Biochemist: The target is Na+/H+ antiporter subunit E from Bacteroidota.

Target sequence: MTNQLFTNIMLTLIWVMLSGNTSIPNFGFGFALGFVILYLTVRGIDNRRYFYRVPRMIRFILRYIYEMLKANLQVARSILMRRMDVAPAIIKYPLEAKTDFEITMLSNIISLTPGTLVMDISDDKKVMYIHTLYYKDKDSFIKYIRLNLEIKLLEVIR

Starting minibinder: SKKIMKKHLKEQSKLAKKMHKAILKVIKEADPDDDDDYFATKIKVYLIEQKYKKKIQKKMVEFFAEMAEEAASQ

Predicted complex (target, then binder):
């Protein structure tokens, strides 16, 4: 199951790299193409779990695209504002994620989100240091990341 | 795969630190009392973020390619 998902993601990324198009529709097309290819060629792999898990992954991706659109609108709004609302900060985020895979995937998702980027992860893997451009309040930022990104990611991985 | 993830996170951290430093420099040079300077500063910050985010996206593609190669070689 995990290998099928990685393979489908890799086929998606190969398609995007070959086409040179990083648009979200092209990512969706690449994933659908990879899914069909795996369905037709898979042998000796747990097909049942993969083909039930993919709809959950698709829902997660669609939700994440919605959050990305919201974040991009925030950037546009920030540029049009007549006051300086850019206040970069590094926030110490307490992790619920445990495994290296969970932490790496969370780091990727946070770093793809406009206005945020992962700076570092503590040696004990309990804390993630996150850069944010639009810092207002530590607790609100932590709540946003936990509820909209980390929990949702863990629901898909676990 | 643990090596691949550690390498990826280290490369991402390196780029993130460069981006943060560049953004702080632009903000430090901005005139806080000039509304037109705020607009120019926000554009500069946006462009810096886009520059480094594109580099990080390239590293993410490399990361997933390396993970797929490791899985295929087993």
């Amino acid at each position: 199951m995990t290998n099928q998902l990685f393979t489908n993601i890799m086929l998606t990324l190969i398609w995007v790299m070959l086409s040179g198009n990083t648009s979200i529709p092209n990512f969706g097309f690449g994933f659908a193409l990879g899914f069909v290819i795996l369905y037709l060629t898979v042998r000796g792999i747990d097909n049942r779990r993969y083909f039930y898990r993919v709809p959950r992954m698709i829902r997660f991706i669609l939700r994440y695209i919605y959050e990305m659109l919201k974040a991009n609108l925030q950037v546009a709004r920030s540029i049009l504002m007549r006051r300086m609302d850019v206040a970069p900060a590094i926030i110490k985020y307490p992790l619920e994620a445990k495994t290296d895979f969970e932490i790496t995937m969370l780091s990727n998702i946070i770093s793809l989100t406009p206005g945020t980027l992962v700076m570092d992860i503590s040696d004990d893997k309990k804390v993630m240091y996150i850069h944010t451009l639009y810092y207002k309040d530590k607790d609100s930022f932590i709540k946003y990341i936990r509820l909209n990104l980390e929990i949702k990611l863990l629901e898909v991985i676990r | 795969s643990k090596k691949i993830m550690k390498k990826h996170l280290k490369e991402q951290s390196k780029l993130a630190k460069k981006m943060h430093k560049a953004i702080l420099k632009v903000i430090k040079e901005a005139d806080p009392d000039d509304d037109d300077d705020y607009f120019a500063t926000k554009i500069k910050v946006y462009l810096i973020e886009q520059k480094y985010k594109k580099k990080i996206q390239k590293k993410m593609v490399e990361f997933f390619a390396e993970m797929a190669e490791e899985a295929a070689s087993q």

Structural biologist: All structures and outcomes here are model predictions, untested by experiment.

Biochemist: The starting design is our first template. What do E11D, Y38R and Y46F do to it?

Structural biologist: The prediction is essentially unchanged, so the template stays. On binder helix 2, Arg38 keeps the tyrosine's contacts and adds hydrogen bonds to the target backbone at Met81 and Arg82, while Phe46 still rests against target Val75. Position 11 makes no lasting contact. Losing binder Lys17's salt bridge to target Asp120 may offset any gain.

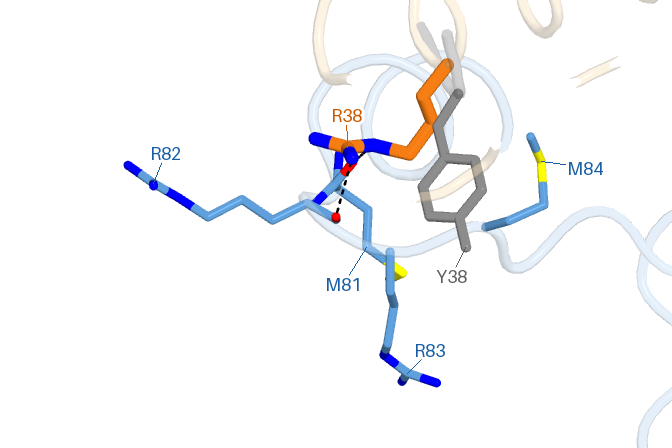
Y38R beside target Met81 to Met84, with the old side chain gray, the new one orange and target residues blue. The close-ups each come from a single predicted structure, whose polar contacts are dashed; only those that persist from model to model count as bonds in the text.

Biochemist: What about Q12L, Y38R and K42N?

Structural biologist: That comes out ahead in the prediction and becomes the template. On helix 2, Asn42 trades the lysine's bonds around target Ser78 to Arg83 for hydrogen bonds to Asp85 and the Met84 and Val86 backbone. Arg38 takes over the salt bridge to Asp85, and binder Asp36 pairs with target Arg82. On helix 1, Leu12 gives up hydrogen bonds to target Ser107 and Ser111. The short amide may suit this loop, though no mutation earns the credit alone.

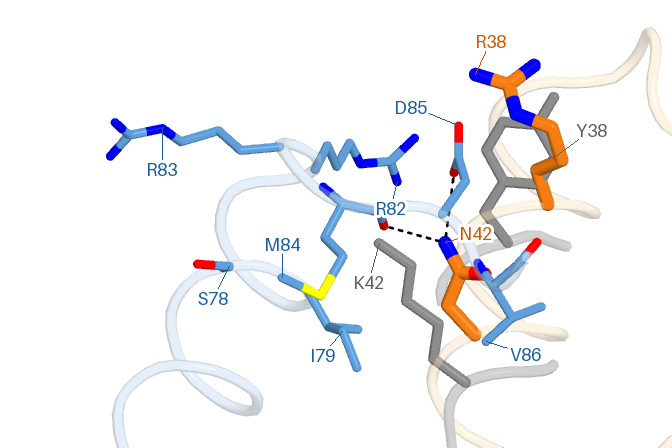
K42N and Y38R with target Ile79 and Arg82 to Val86.

Biochemist: And A16Y, I27V and F39V?

Structural biologist: This design is far less likely to bind, by the model, which cannot place it reliably. Binder Ala16 lies against the target strand at Leu117 and Met119, where tyrosine may not fit. The valines also shrink side chains that cover target Pro88 and Leu80, so the cause is uncertain.

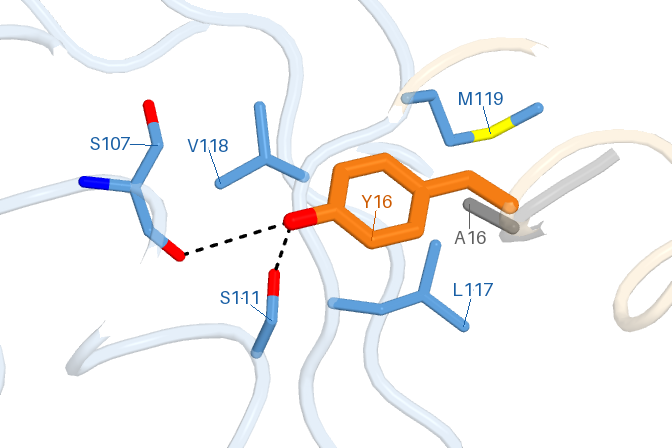
A16Y near target Ser107, Ser111, Leu117 and Met119.

Biochemist: How do N42Q, E49Q and K53R fare on helix 2?

Structural biologist: They are predicted to destabilize the complex severely. Gln42 loses the hydrogen bonds to target Asp85 and Val86, and Gln49 the one to Gly115. Binder Lys53 bonds to the target backbone at Ser111, Thr113 and Thr116, whereas arginine reaches only Leu112. Even conservative mutations seem to upset such precise geometry.

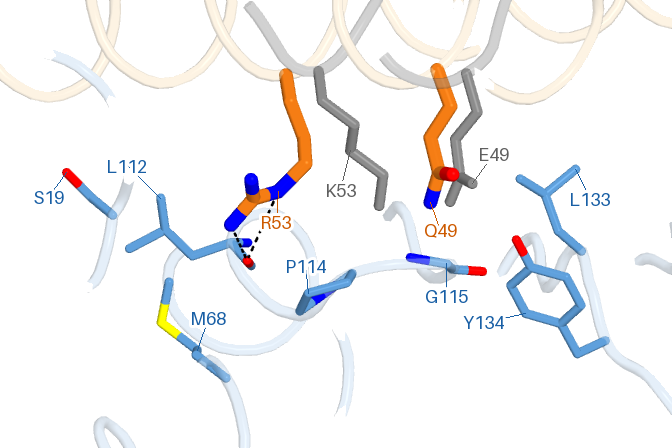
K53R and E49Q near target Leu112, Gly115 and Leu133.

Biochemist: What happens with H20S, N42A and Y46F?

Structural biologist: The design falls far behind in the prediction. Ser20, on helix 1, loses the hydrogen bond to target His131, and Phe46 the one to Asn72. Ala42 merely rests against target Met84, unable to make the amide's bonds, which may be the costliest loss.

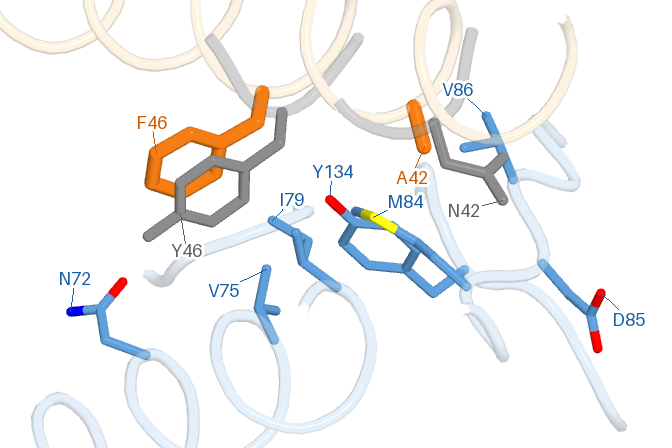
Y46F and N42A with target Asn72, Val75, Met84 and Asp85.

Biochemist: And Y46L, E49Q and M67I?

Structural biologist: Predicted binding diminishes sharply. Leu46 still meets target Val75 and Ile79 but leaves Asn72 and Ala76. Gln49 again misses target Gly115, suggesting that its backbone prefers a carboxylate partner. Ile67, late in helix 2, loses touch with target Phe6.

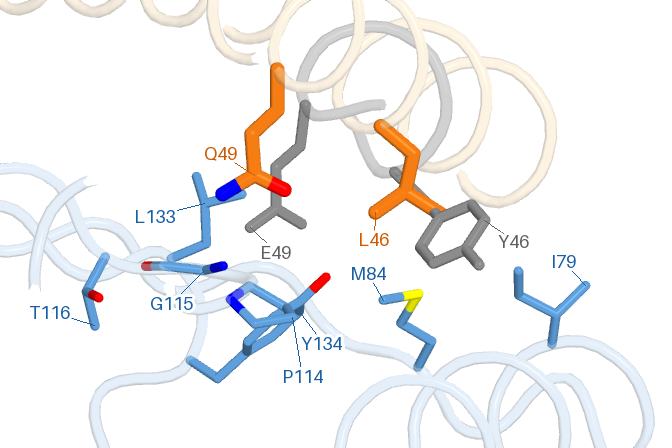
Y46L and E49Q near target Ile79, Met84, Gly115 and Leu133.

Biochemist: What do I27V, D35E and A71P give?

Structural biologist: They come out behind in the prediction. Val27, on helix 1, no longer reaches target Pro88, and Glu35 only grazes target Arg82, as aspartate does. Pro71 loses target Phe6 and, lacking a backbone NH, may fray the end of helix 2.

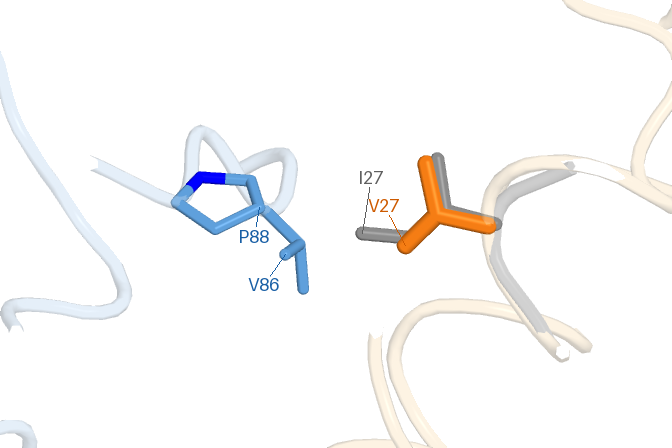
I27V beside target Val86 and Pro88.

Biochemist: How about M19Q, T41V and E49D?

Structural biologist: These are predicted to boost binding, and all three enter the template. Asp49 keeps the bond to target Gly115 and the contact with Leu133, Gln19 stays against target Leu117, and Val41 brushes target Val86. Those contacts explain little. However, binder Lys53 and Ile56 now reach target Leu112, so the shorter acid may let helix 2 settle closer.

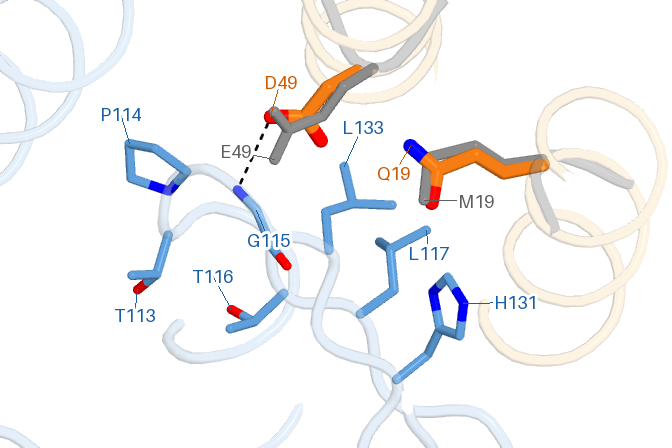
E49D and M19Q with target Gly115, Leu117 and Leu133.

Biochemist: What of H20A, A22D and Y46F?

Structural biologist: The model sees no real difference, and the template stands. Ala20 loses the hydrogen bond to target His131, and position 22 has no steady partner. Phe46 leaves target Asn72 but still covers Val75, Ala76 and Ile79. Both hydrogen bonds appear dispensable.

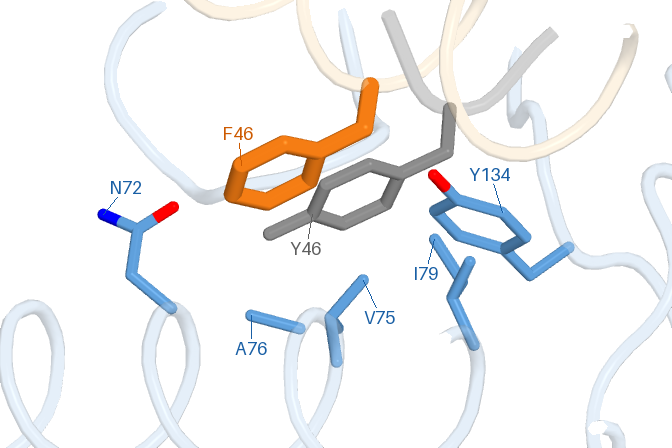
Y46F with target Asn72, Val75, Ala76 and Ile79.

Biochemist: And Y46F with I23V and V61M?

Structural biologist: It draws level in the prediction and is not kept. Val23, on helix 1, preserves the contact with target Leu133, while position 61 stays off the target. Phe46 behaves as before, suggesting that the ring matters more than the hydroxyl.

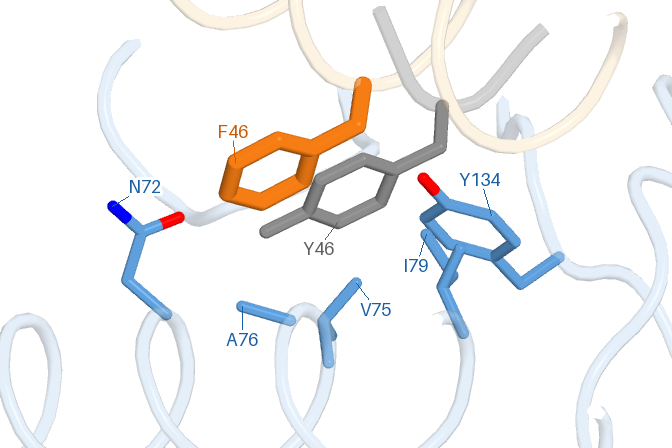
Y46F beside target Val75, Ala76, Ile79 and Tyr134.

Biochemist: What do D36F, D49S and M60Y do?

Structural biologist: Binding becomes much less likely, by the model, and the binder shifts. Phe36 forfeits the salt bridge to target Arg82, and Ser49 the bond to Gly115. Tyr60 keeps methionine's contacts with target Asn108 and Leu112 and adds a backbone hydrogen bond, which apparently cannot make up for removing the acids.

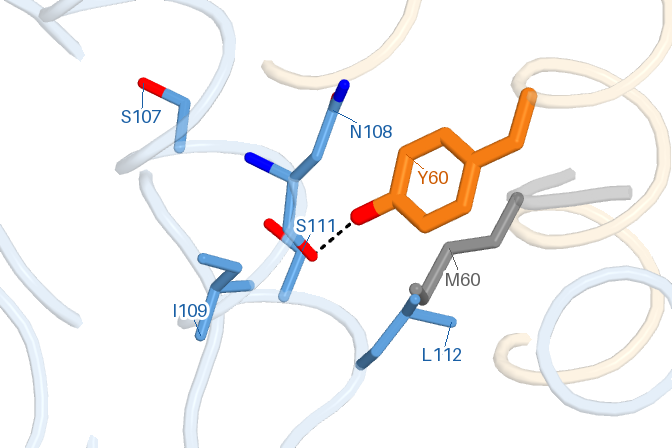
M60Y near target Asn108, Ser111 and Leu112.

Biochemist: And L9M, F39R and M60A?

Structural biologist: They are predicted to destabilize the complex. On helix 1, Met9 retains target Thr104 and Ile121 and adds Ser107. But Arg39 leaves target Leu80 and Arg82, perhaps repelled by the latter, and Ala60 falls short of target Asn108 and Leu112. Lost nonpolar contact is a plausible cause.

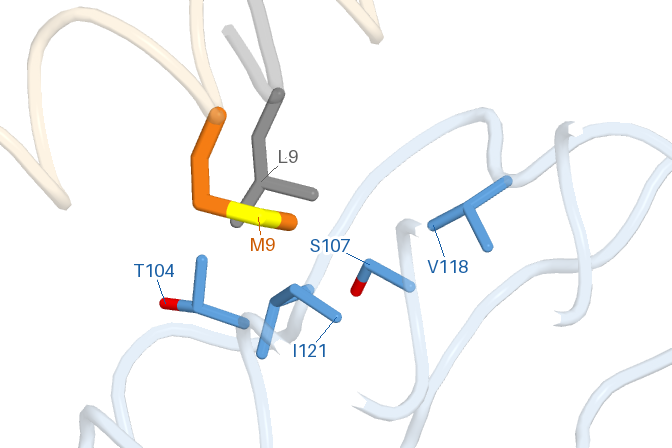
L9M with target Thr104, Ser107 and Ile121.

Biochemist: How do D36E, F39D and F64M compare?

Structural biologist: The prediction puts them behind the template. Asp39 gains a salt bridge to target Arg82 but abandons Leu80, and Glu36 loses its own bridge, so the pairing merely moves. Met64 only skims target Met105, which the phenylalanine ring covers.

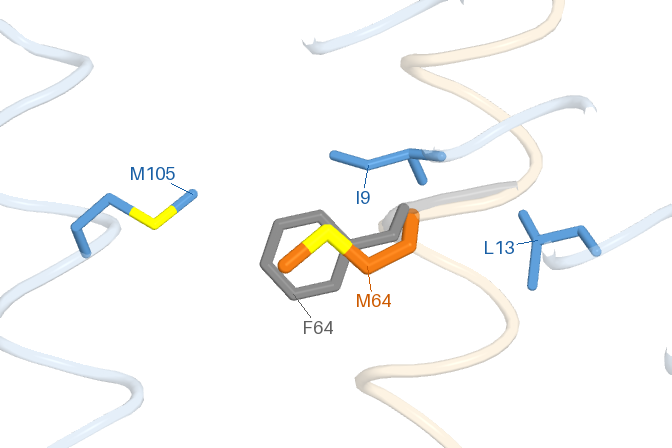
F64M near target Ile9, Leu13 and Met105, with the old binder overlaid on the new pose.

Biochemist: What about S13K, Y46N and F64I?

Structural biologist: They are predicted to diminish binding greatly. Lys13, on helix 1, swaps a hydrogen bond to the target's Met119 backbone for a salt bridge to Asp120. Asn46 bonds to target Tyr134 but uncovers Ala76 and Ile79, and Ile64 moves from target Met105 to Ile9. New polar contacts seem a poor exchange for the rings.

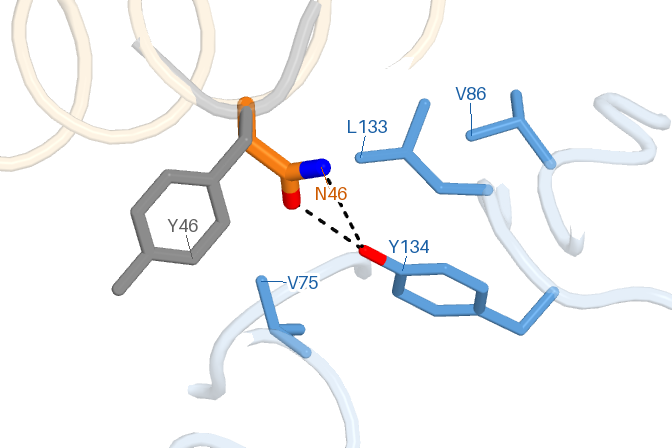
Y46N near target Val75 and Tyr134, with the old binder overlaid on the new pose.

Biochemist: And N42M, I43T and F63L?

Structural biologist: That lands far behind in the prediction. Met42 lies along the target's Met84 to Val86 loop without asparagine's hydrogen bonds, so filling the space is probably not enough. Position 43 grazes target Ile79 either way, and Leu63 loosens the contact with target Thr104.

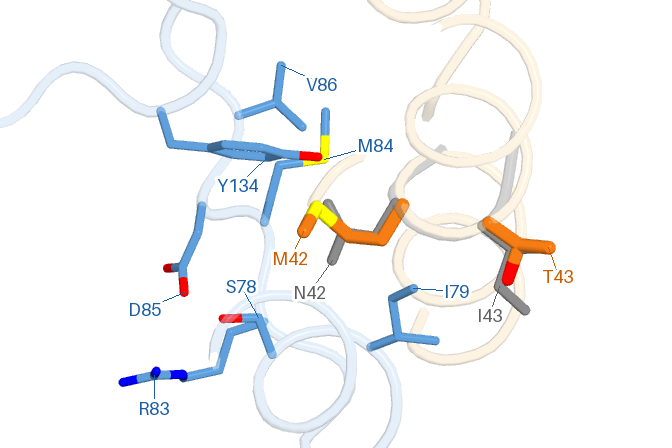
N42M and I43T near target Ile79 and Met84 to Val86, with the old binder overlaid on the new pose.

Biochemist: What comes of M5V, L9Q and D49G?

Structural biologist: The modelled complex is strongly destabilized. On helix 1, Val5 loses target Phe101, and Gln9 bonds to target Thr104 but leaves the nonpolar Ile121. Gly49 gives up target Gly115 and Leu133, and its flexibility may also weaken helix 2.

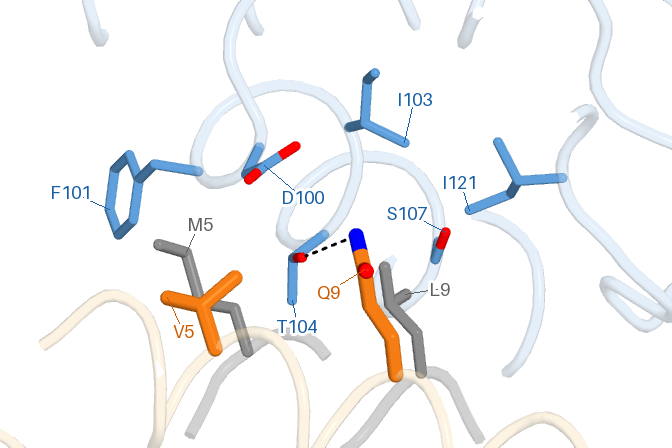
L9Q and M5V with target Phe101, Thr104 and Ile121.

Biochemist: How about K2M, I23M and D36E?

Structural biologist: Predicted binding holds steady, so the template remains. Met2 removes a like charge near target Lys125, and Met23 extends from target Leu133 to Pro88 and His131, though binder Ile27 loses Pro88. Glu36 keeps the bridge to target Arg82 here, so either acid can apparently serve.

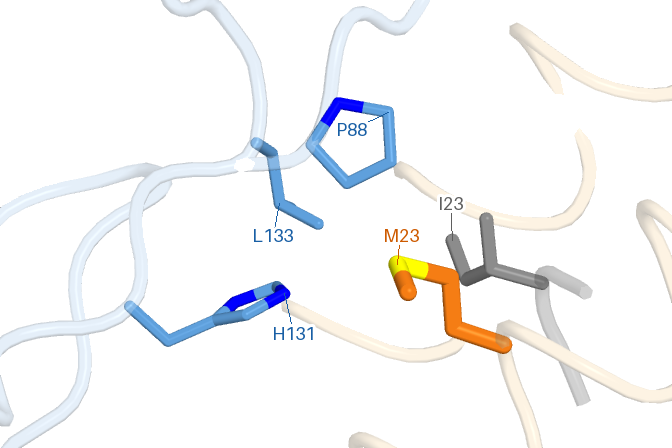
I23M with target Pro88, His131 and Leu133.

Biochemist: And F39E, M60W and F64N?

Structural biologist: The model rates this far less likely to bind. Glu39 pairs with target Arg82 but leaves Leu80, Trp60 exchanges target Leu112 for Met105, and Asn64 loses Met105. Again, a salt bridge seems unable to replace nonpolar contact.

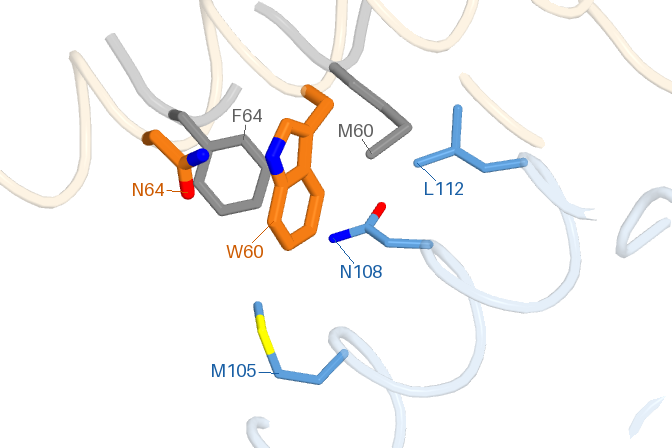
M60W and F64N near target Met105, Asn108 and Leu112.

Biochemist: Which design is best overall?

Structural biologist: The template carrying Q12L, M19Q, Y38R, T41V, K42N and E49D. It comes out ahead of the start, with a confidently predicted interface.

Final sequence: SKKIMKKHLKELSKLAKKQHKAILKVIKEADPDDDDDRFAVNIKVYLIDQKYKKKIQKKMVEFFAEMAEEAASQ

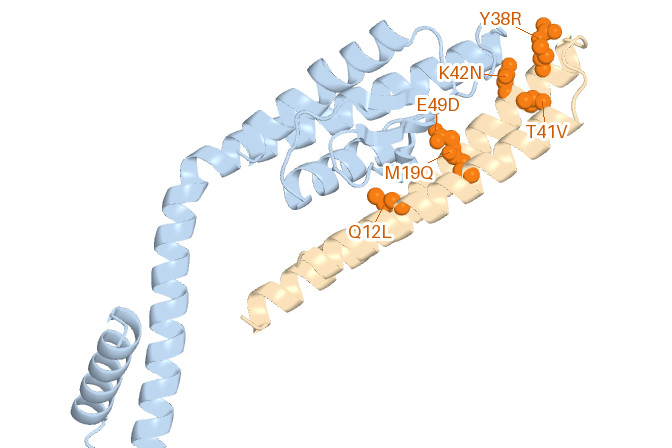
The final complex, with the target pale blue, the binder pale orange and side chains that differ from the start as orange spheres.

Biochemist: What does this target want from a binder?

Structural biologist: Since the mutations come in groups, single positions are inferences. On helix 2, the predictions favor side chains that bond to the target's loop backbone: Asn42 at Met84 and Val86, an acid at 49 for Gly115, and Lys53 at Ser111, Thr113 and Thr116. Binder Arg38 and an acid at 36 complement target Asp85 and Arg82.

They also favor nonpolar cover, with an aromatic ring at binder position 46 over target Val75 and Ile79, Phe39 at Leu80, Met60 at Leu112 and Phe64 at Met105. On helix 1, they favor Met5 and Leu9 around target Thr104, a small residue at 16 facing Leu117 and Met119, and Ile27 at Pro88. Binder positions 20 and 23 look more forgiving. The changes to avoid, by the model, are replacing Asn42, neutralizing position 49 and trading the aromatic rings for polar or charged groups.